# A helical minibinder for a biotin carboxyl carrier protein

The target was the biotin carboxyl carrier protein subunit of acetyl-CoA carboxylase from a Bacteroidota bacterium, possibly just one domain of it: MEILKVDDVAYTTLLTKKFRERKKYEPNDPKKVTAFIPGTIVGVSIKKGSKVNANDKLIALEAMKMVNQVATPMDGVVKKVYVKVGDIVAKNQLLLELE

The starting design was a minibinder of 94 residues: SPAEERERIIRLQAQQIKNQIEPVRNYVYNLLRDARAGGDPAEIRRRKRILTEILEDDKEQLFSLFERSKDPETRRKIEELMREAQRLIRMLQQ

Modelled complex:
């Protein structure tokens, strides 16, 4: 087992055991943009067919009295937008998908 | 090549998590400021749980990417993100 040290803590042994004993977890698909925090959609700047560049700010999400911009990690074309202004969203809820 | 494409996807997934950690850092600082200003203890605890869960999930995703990446630069950047997430978790435990 490979050991990864984070802030002087032997991270890999404990985390790896927890991971195996819990629900399987996989990183998100970069084409599927999800909410990182529960909140309310307060702005949507794109629609199906919009061309976007990496790190463009696509959706404004209000949580804990702060508005954050949700960005795309990659260039692409918007395939579908699943939310509108006023929607309440949960953590990991799908907001939009790229082609 | 397939190996190059796999590394590119790993870098995109790591960037997506980096883009989430940056605003979460701001949430952590705001929460601690509110706690020092005498905010409602129950609300402070609730916000701490939410932010800790987000950061713990980020660490699990980053560790998975670290294990799969063969590129030393990508692995180093993933380590840096994991360290930042851990520092923020420790701040929330105060």
């Amino acid at each position: 087992m490979e050991i990864l040290k984070v802030d002087d803590v032997a991270y890999t042994t404990l985390l790896t055991k927890k991971f195996r004993e819990r629900k399987k977890y996989e990183p998100n698909d970069p084409k599927k943009v999800t909410a990182f925090i529960p909140g309310t959609i307060v702005g949507v700047s794109i629609k199906k067919g919009s061309k976007v560049n990496a790190n463009d700010k696509l959706i404004a999400l209000e949580a804990m009295k702060m508005v954050n911009q949700v960005a795309t990690p990659m260039d692409g074309v918007v395939k579908k937008v699943y939310v509108k202004v006023g929607d309440i969203v949960a953590k990991n809820q799908l907001l939009l998908e790229l082609e | 090549s397939p190996a190059e494409e796999r590394e590119r996807i790993i870098r995109l997934q790591a960037q997506q998590i980096k883009n989430q950690i940056e605003p979460v850092r701001n949430y952590v600082y705001n929460l601690l400021r509110d706690a020092r200003a005498g905010g409602d203890p129950a609300e402070i605890r609730r916000r701490k749980r939410i932010l800790t869960e987000i950061l713990e999930d980020d660490k699990e995703q980053l560790f998975s990417l670290f294990e799969r990446s063969k590129d030393p630069e990508t692995r180093r950047k993933i380590e840096e993100l994991m360290r930042e997430a851990q520092r923020l978790i420790r701040m929330l435990q105060q």

Binder helix 1 ran from the target loops bearing P30 and P73, across target F36, to target M66 and N68. Helix 2 met target M64, I37 and K91, then the loop holding Y25 and P27. Its far end joined helix 3 in touching the target's N-terminal stretch around L4.

All structures and binding effects here were computed, not measured, and may be mistaken. Each trial applied script-chosen mutations to the working design, meaning the best design up to that point, and was compared with it.

## The surface around target M64 and Y25

Trial 1 changed Y to F at position 27, L to F at position 51, E to L at position 60 and Q to F at position 61. Applied to the starting design, these mutations were predicted to disfavor binding. On helix 1, binder Y27 had hydrogen-bonded to target N68 and the backbone of A63 and M66. Phenylalanine, lacking the hydroxyl, lost those bonds and also its contact with target I37 and M64. On helix 2, binder F51 added contact with target I37, while binder L60 and F61 both reached target F19. The added nonpolar contact did not make a better design, though no single mutation could be blamed.

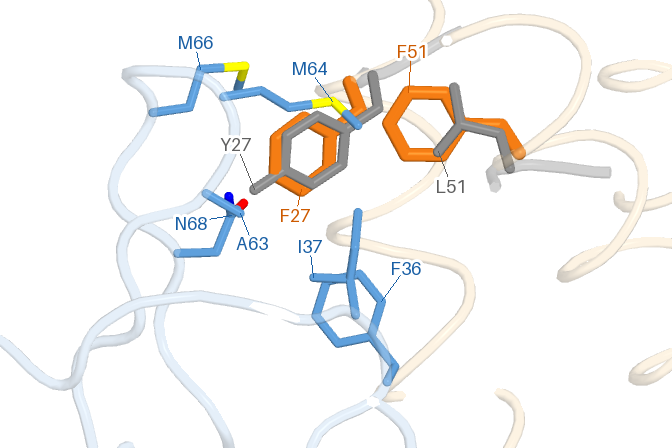
Y to F at position 27 and L to F at position 51, with old side chains in gray, new ones in orange, and target F36, I37, A63, M64, M66 and N68 in blue. These views use one predicted model apiece and draw its polar contacts as dashes; the text follows the consensus of the predictions, so the two can differ.

Trial 2 combined I to L at position 50, L to Q at position 51, E to Q at position 60 and R to L at position 75. The variant was predicted to be strongly affinity-lowering. Binder I50 and L51 had rested against target M64, and binder R75 on helix 3 had formed a salt bridge with target E2. The variant could not be placed reliably on the target, so its contacts were unknown. A polar glutamine beside the methionine was one plausible cause among the four.

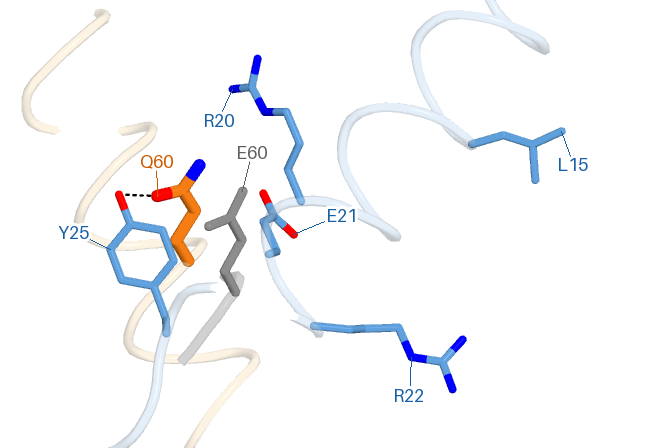
E to Q at position 60, shown with target L15, R20, E21, R22 and Y25.

Trial 3 made only Q to L at position 61, on helix 2, and the bottom line was improved predicted binding. The glutamine had touched target Y25 and hydrogen-bonded to it. Leucine gave up the bond but lay along target Y25, E26 and P27, and binder Q13 also gained contact with that proline. Tyrosine and proline rings offer a largely nonpolar surface, which probably suited leucine better than an amide. The mutation was carried forward.

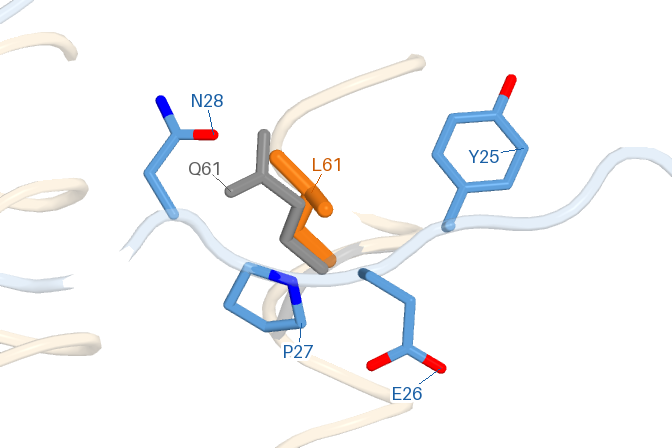
Q to L at position 61, shown with target Y25, E26, P27 and N28.

## Target F36 and the margins of the interface

In trial 4, P to L at position 23 was applied to the working design and was computed to be about binding-neutral. The proline, in helix 1, had touched target F36 and N68, whereas leucine touched only F36. Binder L12 also left target M74, and binder Q16 lost its hydrogen bond to the backbone of target K32. Replacing a proline often steadies a helix, but no benefit showed here, and the proline stayed.

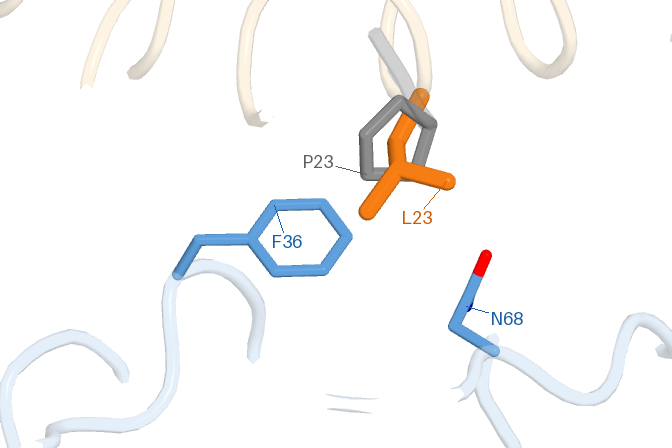
P to L at position 23, shown with target F36 and N68.

Trial 5 brought together P to N at position 23, E to I at position 67, E to W at position 79 and R to K at position 90. This variant was modelled as roughly affinity-preserving and was not adopted. Binder N23 kept the contacts with target F36 and N68, and binder I67 found no lasting partner. On helix 3, position 79 lost its contact with target L4, and position 90 its salt bridges with target D7 and D8. Those outlying contacts probably contributed little, unless opposing effects cancelled.

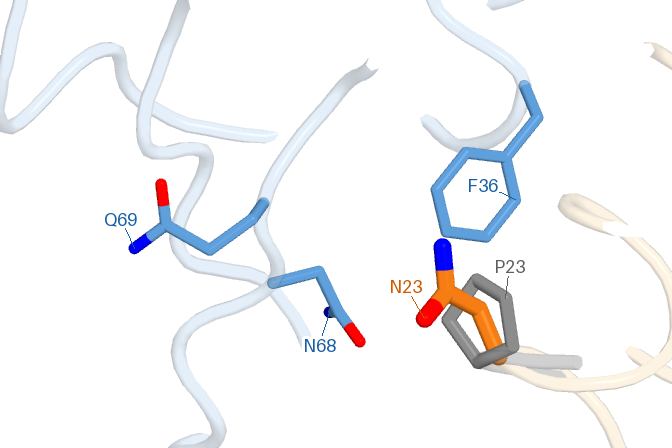
P to N at position 23, shown with target F36, N68 and Q69.

For trial 6, Y to E at position 29, the net result was essentially unaffected binding in the prediction. Neither side chain at this helix 1 position made steady contact with the target, which probably explained why a charge could replace a ring. Binder N19 picked up contact with target A71 to no evident benefit, and the tyrosine was retained.

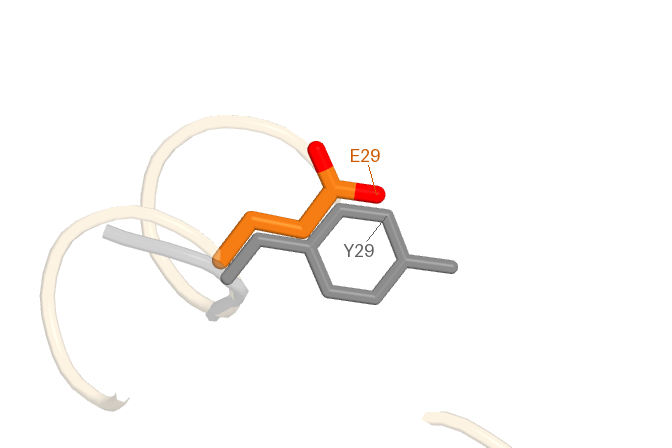
Y to E at position 29, with no target residue near enough to be drawn.

Trial 7 applied F to Y at position 63, on helix 2, and was predicted to leave binding about where it was. The phenylalanine had leaned on target L4, Y11 and T12, while tyrosine held no consistent contact. This again suggested that the target's N-terminal stretch supplied little of the binding. The working design was unchanged.

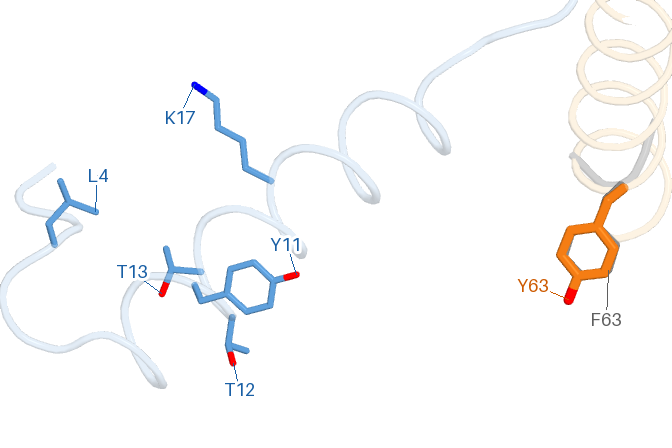
F to Y at position 63, shown with target L4, Y11, T12, T13 and K17.

## Helix 2 against target M64

The variant in trial 8, L to V at position 51, was computed to be sharply affinity-lowering and was set aside. Valine still touched target M64, as leucine had. The losses appeared on the neighboring helix, where binder Y27 parted from target F36 and no longer hydrogen-bonded to target N68 or the M66 backbone. Valine is shorter, branches nearer the backbone and is less at home in a helix, so it may have altered how both helices sat around the methionine.

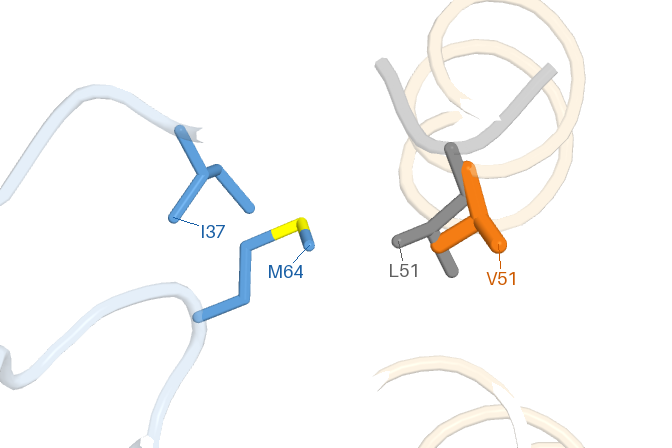
L to V at position 51, shown with target I37 and M64.

## Helix 1 between target N28 and P73

Trial 9 changed Q to R at position 16, and the upshot was poorer predicted binding. The glutamine had hydrogen-bonded to the backbone of target K32 while resting on target P73. Arginine bonded to the backbone of target D29, P30 and K32 but left P73. Along the same helix, binder Q13, P23 and Y27 lost contact with target P30, N68 and F36, respectively. The added bonds apparently did not repay the disturbed packing, and arginine was not kept.

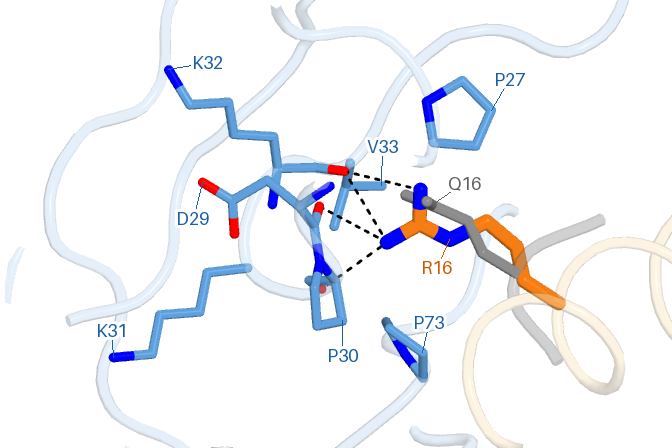
Q to R at position 16, shown with target residues including D29, P30, K32 and P73.

Trial 10 made Q to N at position 15, Q to Y at position 16, N to L at position 19 and E to G at position 60. Applied to the working design, the set was predicted to favor binding, and all four mutations were carried forward.

Where binder Q15 had simply touched target P73, asparagine hydrogen-bonded to that backbone and to target N55. Binder Y16 lay against target N28 and P73, exchanging the bond to target K32 for bonds to the side chain and backbone of target T34. Binder L19 replaced a hydrogen bond to target N55 with packing across N55, A71 and P73, while binder G60 all but gave up contact with target Y25. A closer fit of helix 1 was a likely explanation, but this trial could not divide the credit.

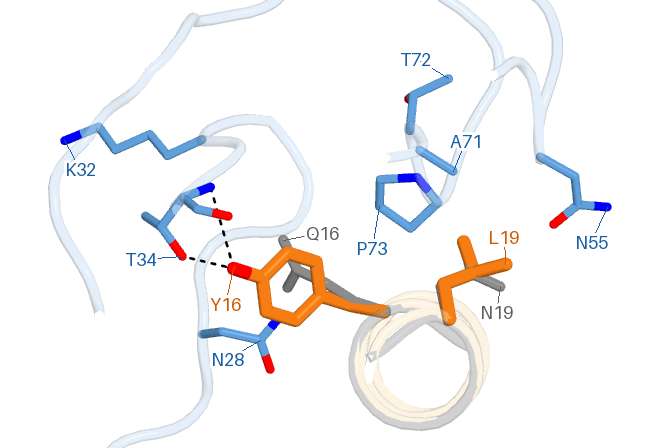
Q to Y at position 16 and N to L at position 19, shown with target N28, K32, T34, N55, A71, T72 and P73.

Trial 11's variant, Q to L at position 13, was modelled as affinity-lowering. Leucine covered the same target residues as glutamine, P27, N28 and P30, but its side chain could not hydrogen-bond to the N28 backbone. Covering a backbone polar group without offering it a partner is usually costly, and that probably accounted for the result. The glutamine stayed.

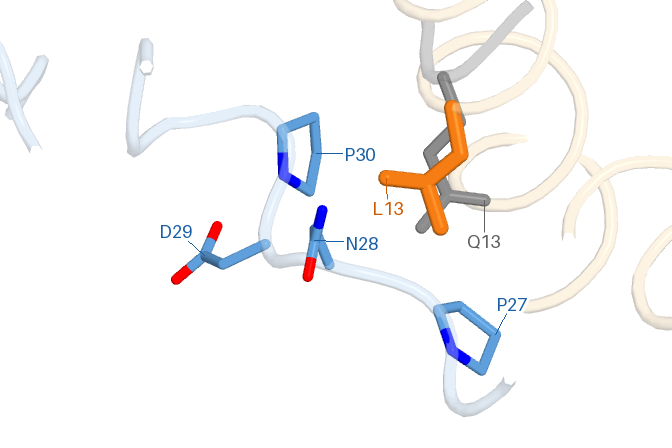
Q to L at position 13, shown with target P27, N28, D29 and P30.

## The patches at target M64 and A71

Trial 12 changed L to W at position 51, and the bottom line was far poorer predicted binding. Tryptophan reached beyond target M64 to F36 and I37, but binder Y27 lost its bond to the backbone of target M66, and binder I54 came away from target K91. With both a smaller and a larger side chain faring badly, the position seemed to need leucine's particular size and shape. The earlier combinations containing phenylalanine or glutamine here were consistent with that reading. Leucine was retained.

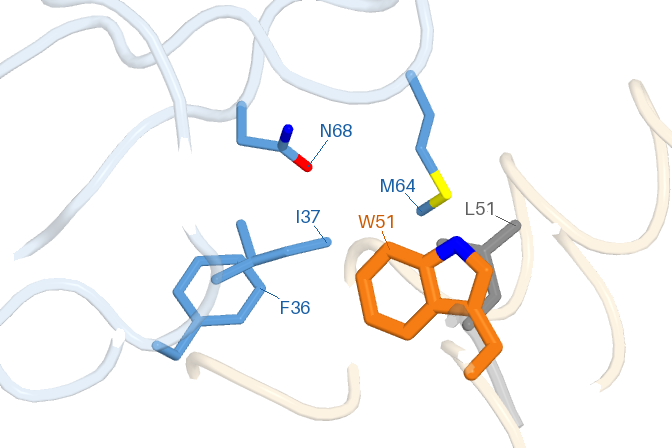
L to W at position 51, shown with target F36, I37, M64 and N68.

Applied to the working design in trial 13, L to F at position 19 was expected to disfavor binding and was dropped. The ring kept contact with target N55 and P73 but not A71, and binder N15 lost its hydrogen bonds to target N55 and the P73 backbone. Phenylalanine was probably too bulky to share this patch with the asparagine one helical turn away.

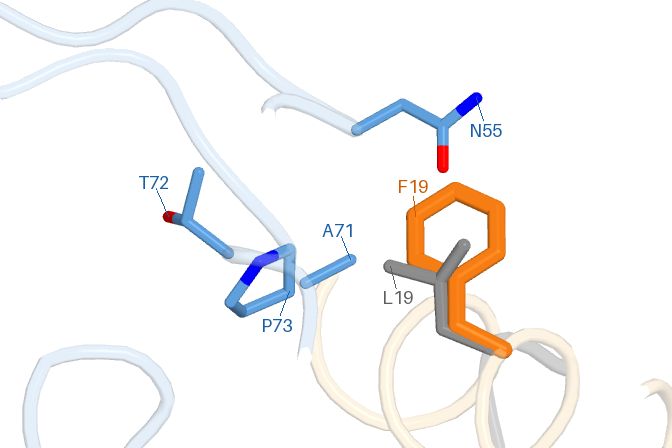
L to F at position 19, shown with target N55, A71, T72 and P73.

Trial 14 combined L to I at position 19, D to L at position 57, F to Y at position 63 and S to A at position 64. The variant was predicted to be affinity-lowering and was not adopted. Binder I19 touched target A71, T72 and P73 but no longer N55. On helix 2, binder L57 stayed against target Y25 but lacked the aspartate's hydrogen bond to it and the salt bridge with target K91. Binder Y63 met target L15, and position 64 still only grazed target Y25. Either the lost charge pair or the different branching at position 19 could have been responsible.

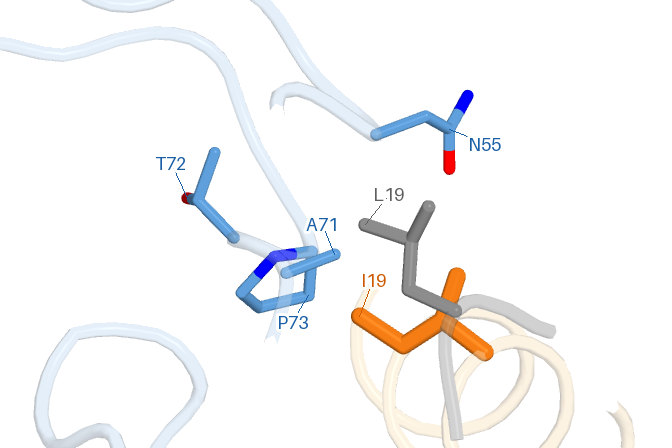
L to I at position 19, shown with target N55, A71, T72 and P73.

## Helix 1 from target T34 to M66

Trial 15 made Y to I at position 16, N to I at position 30, R to L at position 47 and S to Y at position 64. The net result was much poorer computed binding. Binder I16 touched target N28, P30 and P73 but could not reproduce the tyrosine's hydrogen bonds to target T34. Nearby, binder N15 and L19 both lost their interactions with target N55. Binder I30 and L47 kept the existing contacts with target M66 and M64, respectively, and binder Y64 reached target P27. The contacts pointed to position 16 without isolating it, and none of the mutations was kept.

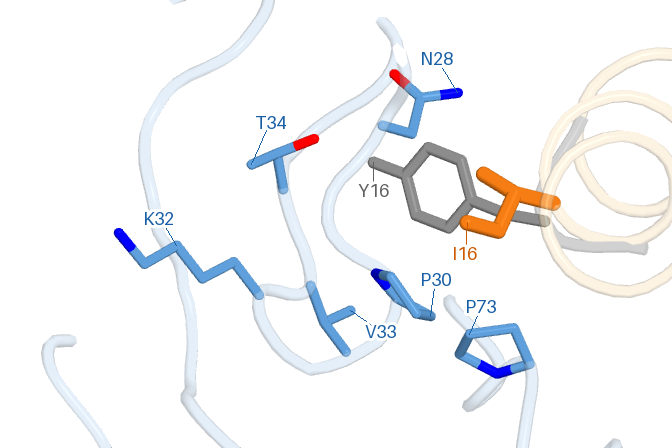
Y to I at position 16, shown with target N28, P30, K32, V33, T34 and P73.

Trial 16 restored a starting residue with L to N at position 19, a variant modelled as affinity-lowering. Asparagine hydrogen-bonded to target N55 and the T72 backbone and still touched A71, but gave up leucine's packing against target N55 and P73. This reversal isolated one part of trial 10 and indicated that the leucine contributed in its own right, probably because nonpolar coverage was worth more here than polar bonds that compete with water. Leucine remained.

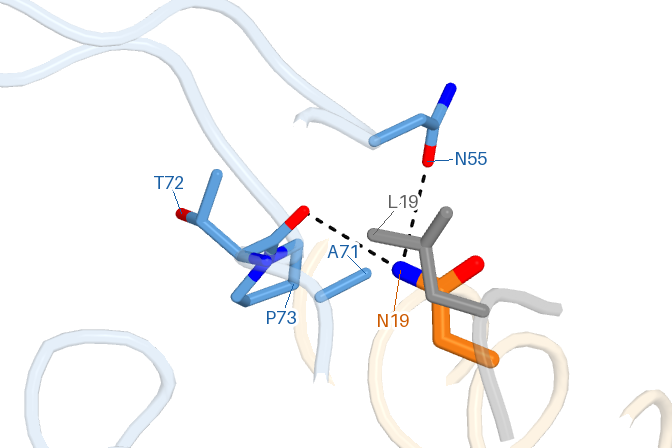
L to N at position 19, shown with target N55, A71, T72 and P73.

In trial 17, Y to L at position 27 was applied to the working design and was predicted to favor binding, so it was kept. Leucine stayed against target M64, M66 and N68. It lost the tyrosine's contacts with target F36, I37 and A63 and all of its hydrogen bonds, and binder P23 left target N68. The contacts did not explain the gain. A compact aliphatic side chain may have fitted the methionines more easily. The result also cautioned against blaming earlier setbacks on the loss of binder Y27's hydrogen bonds alone.

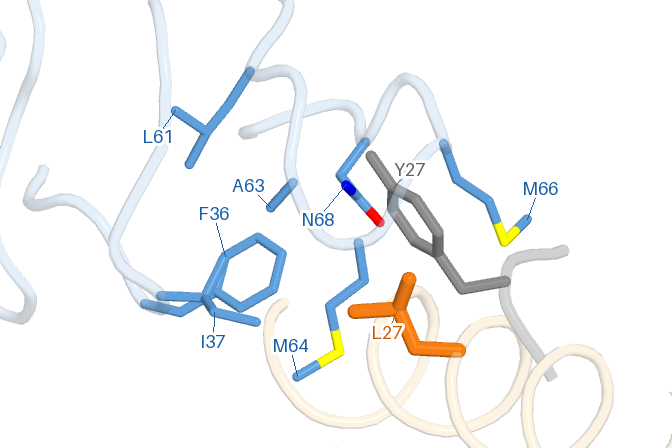
Y to L at position 27, shown with target F36, I37, L61, A63, M64, M66 and N68.

## The whole interface

The best design overall came from trial 17: SPAEERERIIRLQANYIKLQIEPVRNLVYNLLRDARAGGDPAEIRRRKRILTEILEDDKGLLFSLFERSKDPETRRKIEELMREAQRLIRMLQQ

It carried Q to N at position 15, Q to Y at position 16, N to L at position 19, Y to L at position 27, E to G at position 60 and Q to L at position 61. Its predicted binding was far better than that of the starting design, and its interface was modelled with confidence.

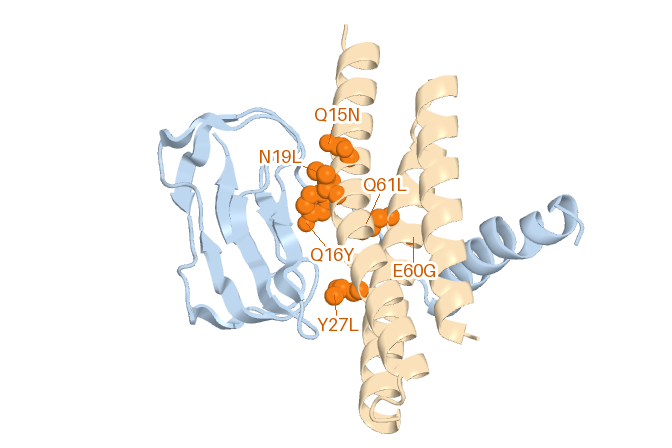
The whole final complex, with the target in pale blue, the binder in pale orange and the side chains that differ from the start as orange spheres.

The predictions favored an interface carried by helices 1 and 2, with leucine at four binder positions: 19 against target N55, A71 and P73; 27 against target M64, M66 and N68; 51 against target M64; and 61 against target Y25. Each preference was supported by a single-mutation comparison.

Among polar contacts, they favored binder Q13 bonded to the backbone of target N28. Binder Y16 bonded to target T34, binder N15 bonded to target N55 and the P73 backbone, and binder D57 paired with target K91 also looked worth keeping, though the evidence for them came from combined mutations. Binder positions 23, 29 and 63 tolerated the substitutions tried, as did 67, 79 and 90 in combination.

The predictions argued against valine or tryptophan at binder position 51, phenylalanine or asparagine at 19, arginine at 16 and leucine at 13. Extra bulk or extra hydrogen bonds were no reliable gain in themselves. The favored binder placed medium-sized aliphatic side chains on the target's nonpolar patches, with polar groups where the neighboring backbone offered them a partner.